Q: The target is an MBL fold metallo-hydrolase from Bacillaceae, with this sequence: MKVKTYKDIEMINIAVHPIFQFMFVNLFYVDGLLIDSGPRLQKHKLSPIFRKWDIEQVAVTHHHSDHIGLAPWLMKHKNVQMYSSYPTQSEDKVFGAKSGWTTKANPFPNVIKTPKYRFHPISTPGHTPDHVSILEPNKGWLFSGDLYVTPYPKVFLKEESVSAYIESLKKIKTLDFDTLFCGHGGVIQNGKEMIGRKLNYLEKVRIEVLRLHELGYSDRAIVKKLFPKKARIEVWTFGSFSRLHLVRSCYQ

The starting binder is this nanobody: QVQLQESGGGLVQAGGSLRLSCAASGSSRIFPIMGWYRQAPGKQRELVAVIIPIGPMYADSVKGRFTISRDNAKNTVYLQMDSLRPEDTAVYYCNAVLFKGGLTDYWGQGTQVTVSS

The two are predicted to dock like this:
């Protein structure tokens, strides 16, 4: 676990699993606002830090367990306002017991106000339907959750959507920011350029996938032609992240 | 719906053995990560053993005494606990991780293991 400071922003970088450290996630704390709550399998490492921080508000970018992991703990042990766009039903299976945090969380306000800053939640689906990015336009800060991650993704989860990503990236490119605070990529100071690279890449991939599809190539043949190397995460997740999901998302 | 059902807990004398089982239902996919955690009264939940794609991993306190294994056809994970000690007394929880709608983990209800001297 690493803790870093960028201006007023504290970042925690932590592995999503305590033993199998194939993926890391970032969460951010600034001026009483916590953005994402980390992986719940790392609760023992995160909860002492959250006890020390004067957390008044929590913004959840999306429902994946490496971002919502300590939301129930924060609701129980801290007096916080919690914001989420995740629907209020059926969360108990994620936590193994009914926590109720999504039924007690609020919709995002138009502006999240802190003493120093004004944060604007922006719907940015693509990674998940409930995905929200958090913009501070006066500082040029975009807390992008999993909107960005990498400019050249080779694999998708089944629920990820190329079309939704493209629409969200186009919207974000028009906004006043220069620095990304990415849920997996860390701090990216040329953020608007990198958003543009991801947008161009996804547009090109979609065009080429559709072209090959119209020529009669199967989904698997398109994968072999465009993405011949299998990523380690595809193997390690037994195909939950897959090149096939990326190709298939282009048809939708 | 994914559901995890633990079994095999109980009361055992120090030096004895137990075999825990955890059957997963509600998913046709093989879980990339399955494991066991435990929580003693007044303590935090701690990792005991986990199976990841490259093999089993163990907490130092149980190495050489406990063995984790799985049967992917049955979506079931096992914990063979040998040379049990009173310090192993806890509620044992099954955990499974699936990448469905992101990284999603599931927990069982827990099974009590009590080791008497």
């Amino acid at each position: 676990m690493k803790v870093k400071t960028y201006k007023d922003i504290e970042m925690i970088n932590i592995a999503v699993h305590p033993i199998f450290q194939f993926m890391f996630v970032n969460l951010f704390y600034v001026d009483g606002l916590l953005i994402d709550s980390g992986p719940r399998l790392q609760k023992h490492k995160l909860s002492p830090i959250f006890r020390k921080w004067d957390i008044e508000q929590v913004a959840v970018t999306h429902h994946h367990s490496d971002h919502i992991g300590l939301a129930p703990w924060l609701m129980k042990h801290k007096n916080v306002q919690m914001y989420s766009s995740y629907p209020t039903q059926s969360e108990d299976k994620v936590f193994g017991a009914k926590s109720g945090w999504t039924t007690k969380a609020n919709p995002f306000p138009n502006v999240i106000k802190t003493p120093k800053y004004r944060f604007h939640p922006i719907s940015t689906p693509g990674h998940t339907p409930d995905h929200v990015s958090i913009l501070e336009p006066n500082k040029g800060w975009l807390f992008s959750g999993d909107l960005y991650v990498t400019p050249y993704p080779k694999v998708f989860l089944k629920e990820e959507s190329v079309s939704a990503y493209i629409e969200s990236l186009k919207k974000i490119k028009t906004l006043d920011f220069d620095t990304l605070f990415c849920g997996h990529g860390g701090v990216i100071q040329n953020g608007k350029e990198m958003i543009g690279r991801k947008l161009n890449y996804l547009e090109k991939v979609r065009i080429e996938v559709l072209r090959l599809h119209e020529l009669g190539y199967s989904d698997r043949a398109i994968v072999k032609k465009l993405f011949p190397k299998k990523a380690r995460i595809e193997v390690w997740t037994f195909g939950s992240f897959s090149r096939l999901h990326l190709v298939r998302s282009c048809y939708q | 719906q994914v559901q995890l059902q633990e079994s095999g807990g109980g009361l055992v004398q120090a030096g004895g053995s137990l075999r825990l089982s955890c059957a997963a239902s509600g998913s046709s996919r093989i879980f990339p990560i399955m494991g066991w955690y435990r929580q003693a009264p007044g303590k935090q939940r701690e990792l005991v053993a986990v199976i990841i794609p490259i093999g089993p991993m163990y907490a130092d306190s149980v190495k050489g005494r406990f063995t984790i294994s799985r049967d992917n056809a049955k979506n079931t994970v096992y914990l063979q606990m040998d040379s049990l000690r009173p310090e192993d007394t806890a509620v044992y929880y099954c955990n499974a991780v699936l990448f469905k709608g992101g990284l999603t983990d599931y927990w069982g209800q827990g099974t009590q293991v009590t080791v008497s001297s």

A: Every structure and effect described here rests on a computer prediction of the interface, not on a measurement.

Q: Numbering straight along each chain, with no antibody scheme, take L to I at position 103 in the binder's CDR3. Does it strengthen or weaken the complex?

A: It is predicted to do neither, so the starting sequence remains the working design. Both side chains rest against target V16, and both residues hydrogen bond through their backbone to target S65. Isoleucine adds contact with target D66, but a backbone-to-backbone bond with S65 goes, as does the contact between binder Y37 and target L41. The gain and losses may offset each other.

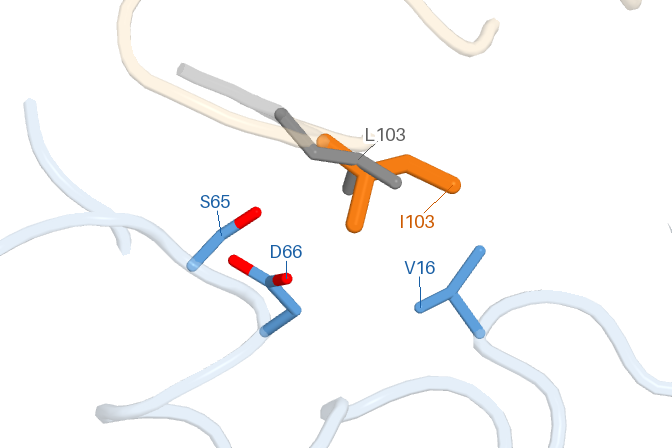
L to I at position 103, with the old side chain in gray, the new one in orange, and target V16, S65 and D66 in blue. Here and below, any dashes link polar atoms that lie close in one sampled model; a bond that most other predictions lack is treated as absent in the text.

Q: Suppose the mutation is I to T at position 54, in CDR2. Is that an upgrade for binding?

A: Yes, a predicted upgrade, and T54 joins the working design. Isoleucine has no steady contact with the target, whereas threonine lies against target W236. Elsewhere, binder F99 stops packing against target S240. Threonine is branched like isoleucine but smaller and more polar, which may let the loop settle beside the tryptophan ring.

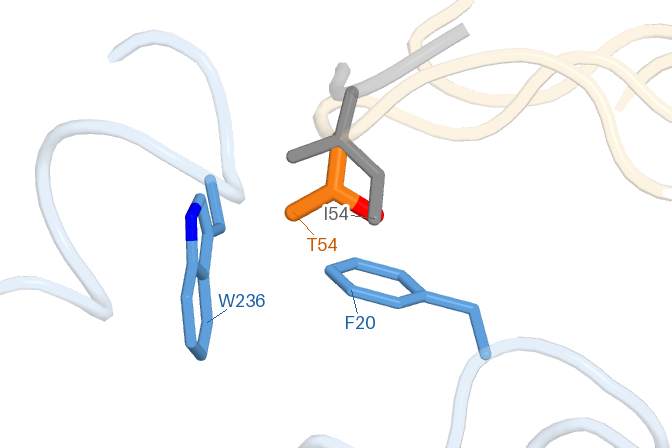
I to T at position 54, shown with target F20 and W236.

Q: Does I to L at position 30, in CDR1, undermine what the working design already does well?

A: No, the prediction is that it builds on it, and L30 is carried forward. Either residue touches target F238, but leucine branches farther from the backbone and may fit the ring better. The benefit could also be indirect, since binder F99 gains packing against target M23 and S240, although binder Q44 loses target H44.

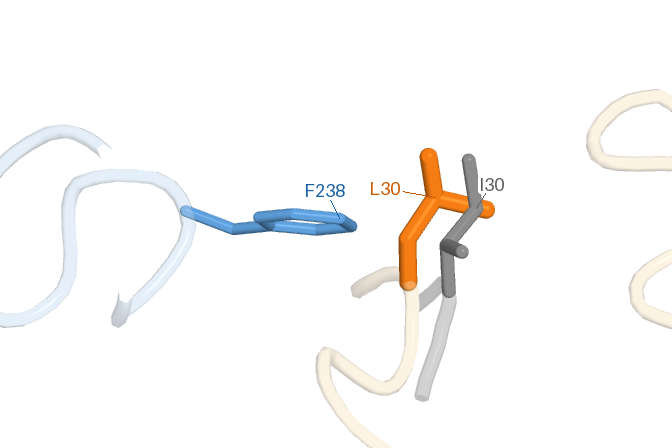
I to L at position 30, shown with target F238.

Q: With T54 and L30 in place, does L to I at position 103 make the complex stronger or weaker?

A: Much weaker in the prediction, so L103 stays. Here leucine reaches target V16, H17, F22 and L41. Isoleucine keeps V16 and backbone bonding to target S65, but trades the rest for target M23 and D66, and the binder shifts its pose. Branching next to the backbone may fit this arrangement poorly. A mutation that is neutral in one design can be costly in a close relative.

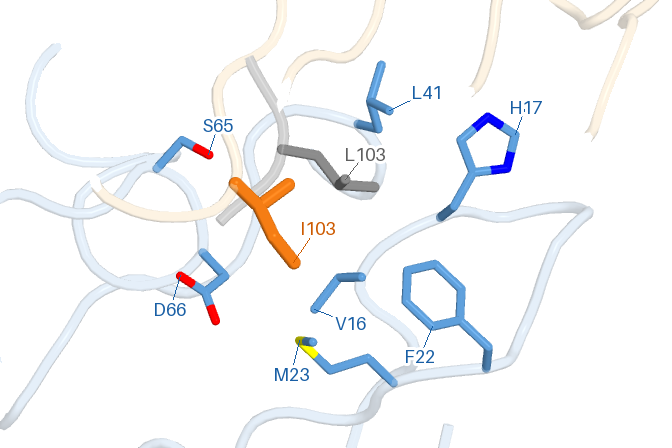
L to I at position 103, among target V16, H17, F22, M23, L41, S65 and D66.

Q: Would G to S at position 101, in CDR3, be an upgrade?

A: No, it is a large predicted downgrade, and glycine is retained. The backbone of G101 hydrogen bonds to the backbone of target S65. With serine, the binder cannot be placed on the target with confidence, so there are no reliable new contacts to explain the drop.

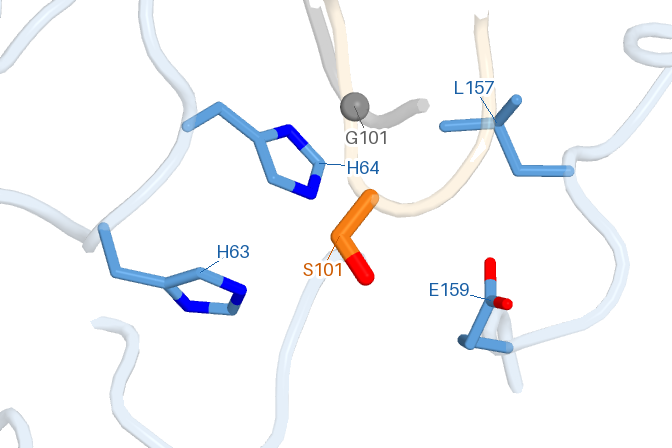
G to S at position 101, shown with target H63, H64, L157 and E159.

Q: Does F to I at position 99, also in CDR3, undercut the working design?

A: Yes, the modelled complex suffers badly, and F99 stays. Phenylalanine spreads across target F22, M23, L157, T237, S240 and F241. Isoleucine preserves much of that, along with the backbone hydrogen bond to S240, but no longer reaches M23 or L157. This largely hydrophobic patch seems to need the breadth of a ring, which a smaller branched chain cannot supply.

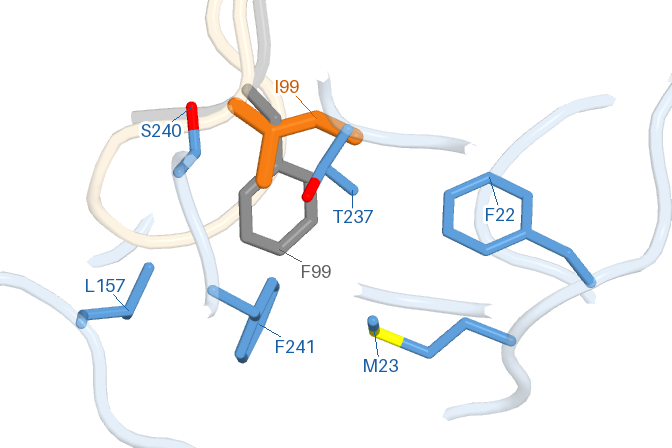
F to I at position 99, among target F22, M23, L157, T237, S240 and F241.

Q: Does P to S at position 53, in CDR2, strengthen or weaken the complex?

A: It is predicted to weaken it greatly, so proline remains. P53 sits against target F20 and W236, and its nonpolar ring is a natural partner for aromatic side chains. The serine variant yields no dependable pose, so lost packing or a floppier loop can only be offered as possible causes.

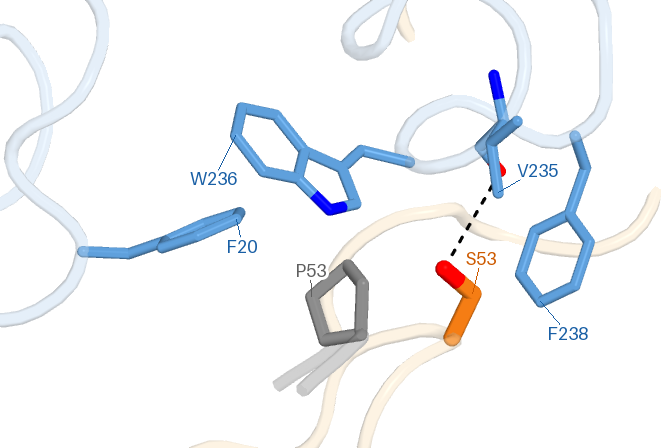
P to S at position 53, shown with target F20, V235, W236 and F238.

Q: Suppose CDR2 takes M to W at position 57. Is that a step up for binding?

A: Yes, a computed step up, and W57 enters the working design alongside L30 and T54. Methionine and tryptophan both contact target I19, but the broad, rigid indole may cover that hydrophobic side chain more fully. Meanwhile binder F99 loses packing against target M23, S240 and F241, so the contacts alone do not account for the gain.

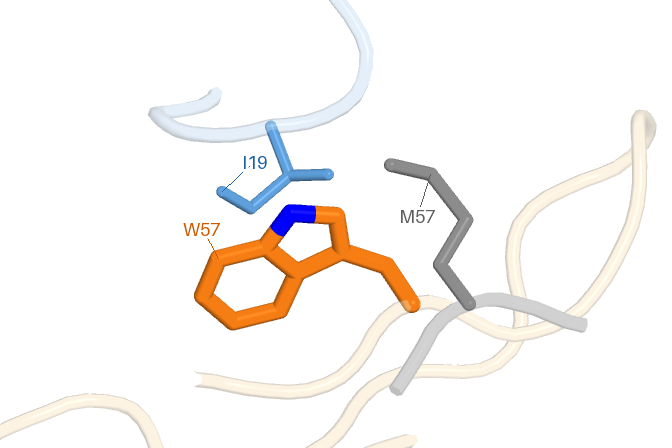
M to W at position 57, shown with target I19.

Q: Does F to P at position 31, in CDR1, undermine that design?

A: Yes, predicted binding falls, and F31 is kept. Phenylalanine only grazes target F238, and proline makes no lasting contact. The losses show up in its neighbors: binder R29 gives up its hydrogen bond to target S240, binder L30 leaves target F238, and binder P32 leaves target T237. Proline restricts the backbone and probably reshapes the loop that positions them.

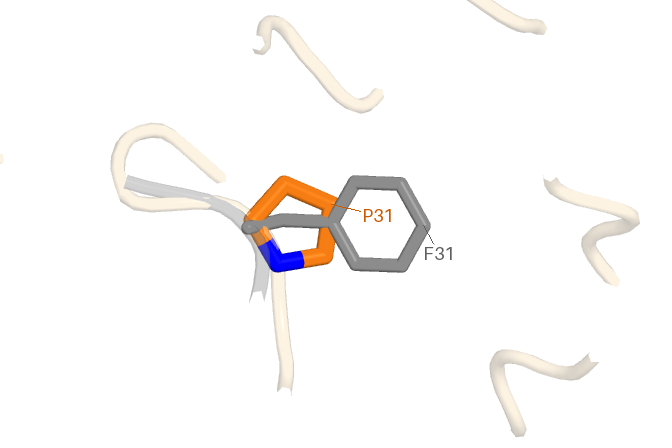
F to P at position 31, with no target residue close enough to be drawn.

Q: Is the complex stronger or weaker with P to Y at position 53?

A: Weaker, by the prediction, so the variant is set aside. Tyrosine keeps contact with target W236 and adds a hydrogen bond to it, but lacks proline's contact with target F20. The new bond apparently does not make up for that packing, or for the shape proline gives the loop.

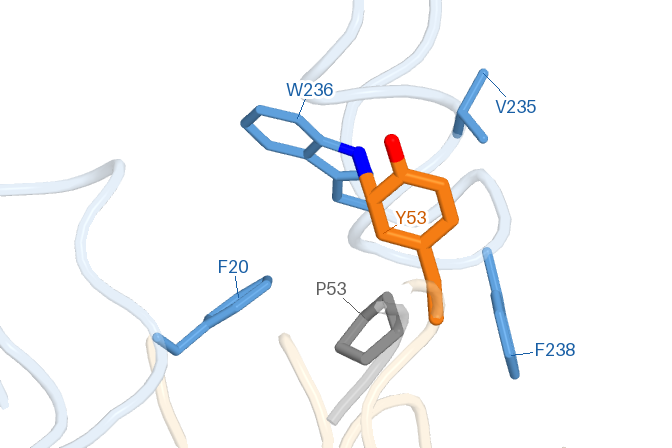
P to Y at position 53, shown with target F20, V235, W236 and F238.

Q: Now that the binder carries W57, would P to S at position 53 be an upgrade?

A: No, it is again a steep predicted downgrade, and P53 stays. This time serine has a contact, target F238, but it misses both of proline's partners, target F20 and W236. Binder V50 picks up F20 without rescuing the variant. A small polar side chain looks like a poor match for those aromatic faces.

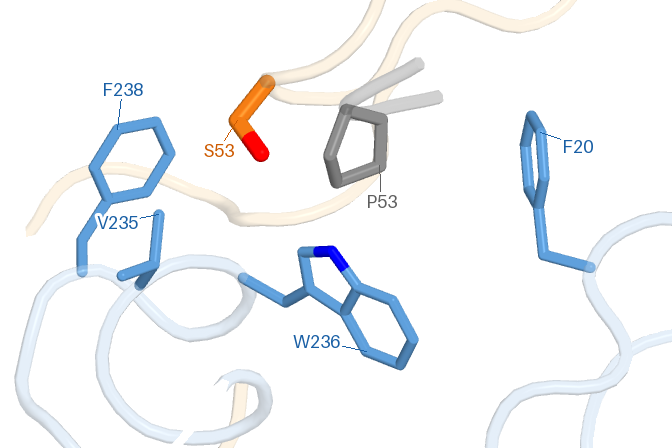
P to S at position 53 in the W57 binder, shown with target F20, V235, W236 and F238.

Q: Does N fare the same way, or differently? Does P to N at position 53 erode the working design's strengths?

A: It erodes them severely in the prediction, and is not kept. Asparagine merely brushes target V235, W236 and F238, where proline sits firmly against target F20 and W236. Serine, tyrosine and asparagine all give up both the F20 contact and proline's backbone constraint, so either loss could be responsible.

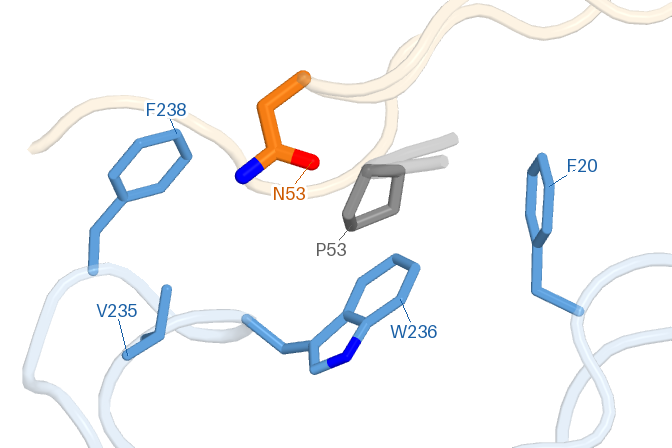
P to N at position 53, shown with target F20, V235, W236 and F238.

Q: Does G to Y at position 102, in CDR3, tighten or loosen the complex?

A: Neither, as modelled, so G102 remains. Glycine only skims target H64 and L157. Tyrosine presses against both, reaches target F241 and D66, and hydrogen bonds to D66. However, binder L103 exchanges target V16 for F22, and binder P32 loses target T237. There seems to be room for a ring, but rearrangements elsewhere may cancel what it adds.

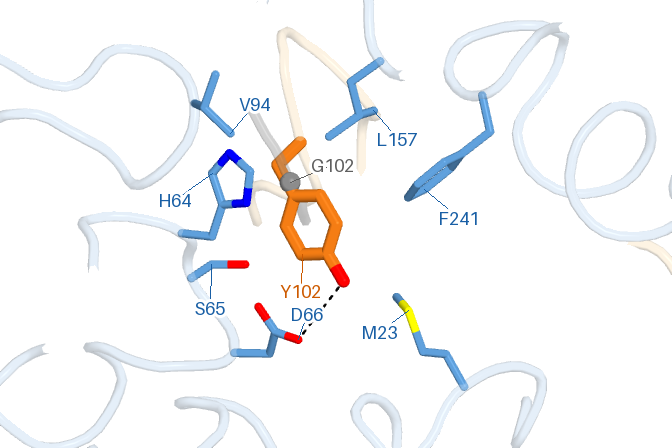
G to Y at position 102, with target residues including H64, D66, L157 and F241.

Q: Suppose the mutation is G to N at position 101. Is that an upgrade?

A: No, the prediction is more of a wash, and the working design keeps glycine. Both residues make a backbone hydrogen bond to target H64, and the asparagine side chain adds no contact. Since asparagine is larger than serine, size alone is unlikely to explain serine's poor result, though that variant also lacks W57.

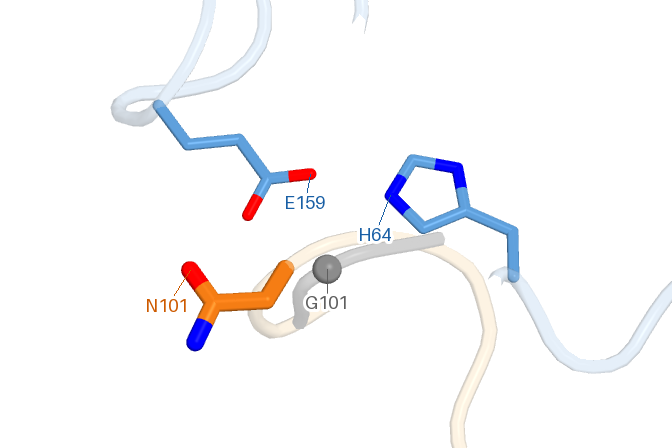
G to N at position 101, shown with target H64 and E159.

Q: Does L to E at position 103 undermine what the binder does well?

A: Yes, expected binding drops sharply, and leucine stays. Glutamate retains leucine's contact with target V16 and backbone bond to target S65. It even adds packing against target P39, S65 and D66, and hydrogen bonds to S65 and the backbone of target R40. The likely cost is a partly buried negative charge beside the acidic D66, which could outweigh those additions.

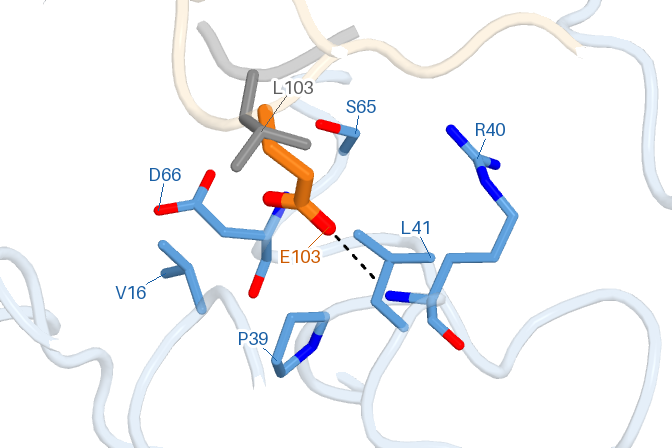
L to E at position 103, among target V16, P39, R40, L41, S65 and D66.

Q: Does V to Y at position 97, in CDR3, strengthen or weaken the complex?

A: It weakens the predicted complex a great deal, so V97 is retained. Valine lightly touches target H17 and L41, and tyrosine leans fully on both. But binder V50 moves from target I19 to F20, binder P53 moves from target F20 to F238, and binder D105 loses target L41. The bulky ring may act as a wedge that disturbs packing elsewhere.

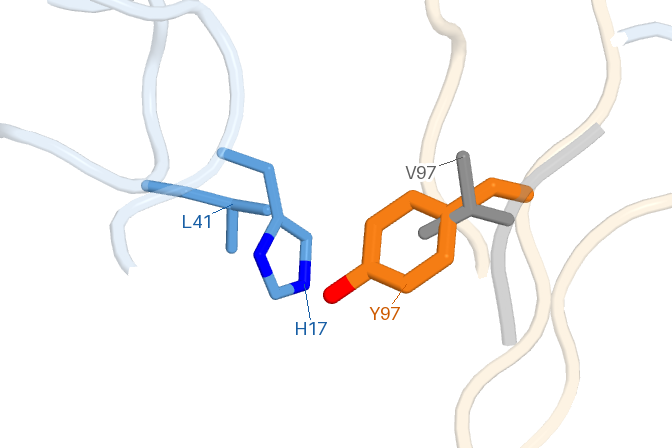
V to Y at position 97, shown with target H17 and L41.

Q: Which design comes out best overall?

A: The one combining I to L at position 30, I to T at position 54 and M to W at position 57. It is predicted to bind far better than the start, with moderate confidence in its interface.

Its sequence is: QVQLQESGGGLVQAGGSLRLSCAASGSSRLFPIMGWYRQAPGKQRELVAVIIPTGPWYADSVKGRFTISRDNAKNTVYLQMDSLRPEDTAVYYCNAVLFKGGLTDYWGQGTQVTVSS

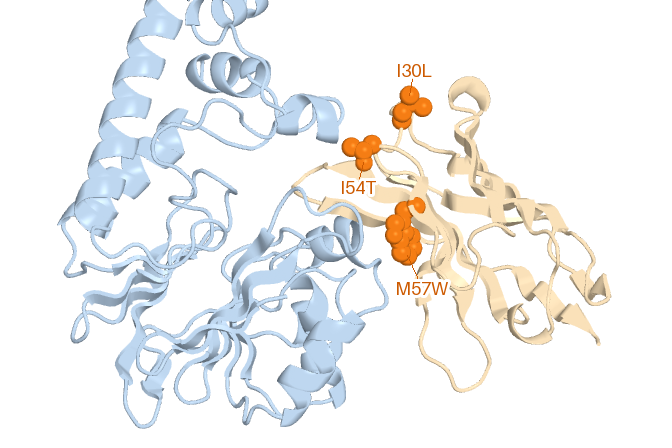
The whole final complex, with the target in pale blue, the binder in pale orange, and the side chains that differ from the start as orange spheres.

Q: What does this target want from a binder?

A: The predictions favor well-fitted hydrophobic contact with the target's V16 to F22 and W236 to F238 stretches. On the binder, that means proline at 53 against target F20 and W236, phenylalanine at 99 against target F22 and T237, tryptophan at 57 on target I19, and leucines at 30 and 103 on target F238 and V16, respectively. Threonine is preferred to isoleucine at 54, although its W236 contact does not persist in the final complex.

Polar links complete the modelled interface. The CDR3 backbone bonds to target H64, S65 and S240, binder R29 also bonds to S240, and binder D105 forms a salt bridge with target R40.

The predictions tolerate asparagine at binder position 101 and tyrosine at 102 without rewarding them. They disfavor serine, asparagine or tyrosine at 53, proline at 31, a bulky tyrosine at 97, the smaller isoleucine at 99, serine at 101, and an acidic side chain at 103, where even isoleucine can be costly.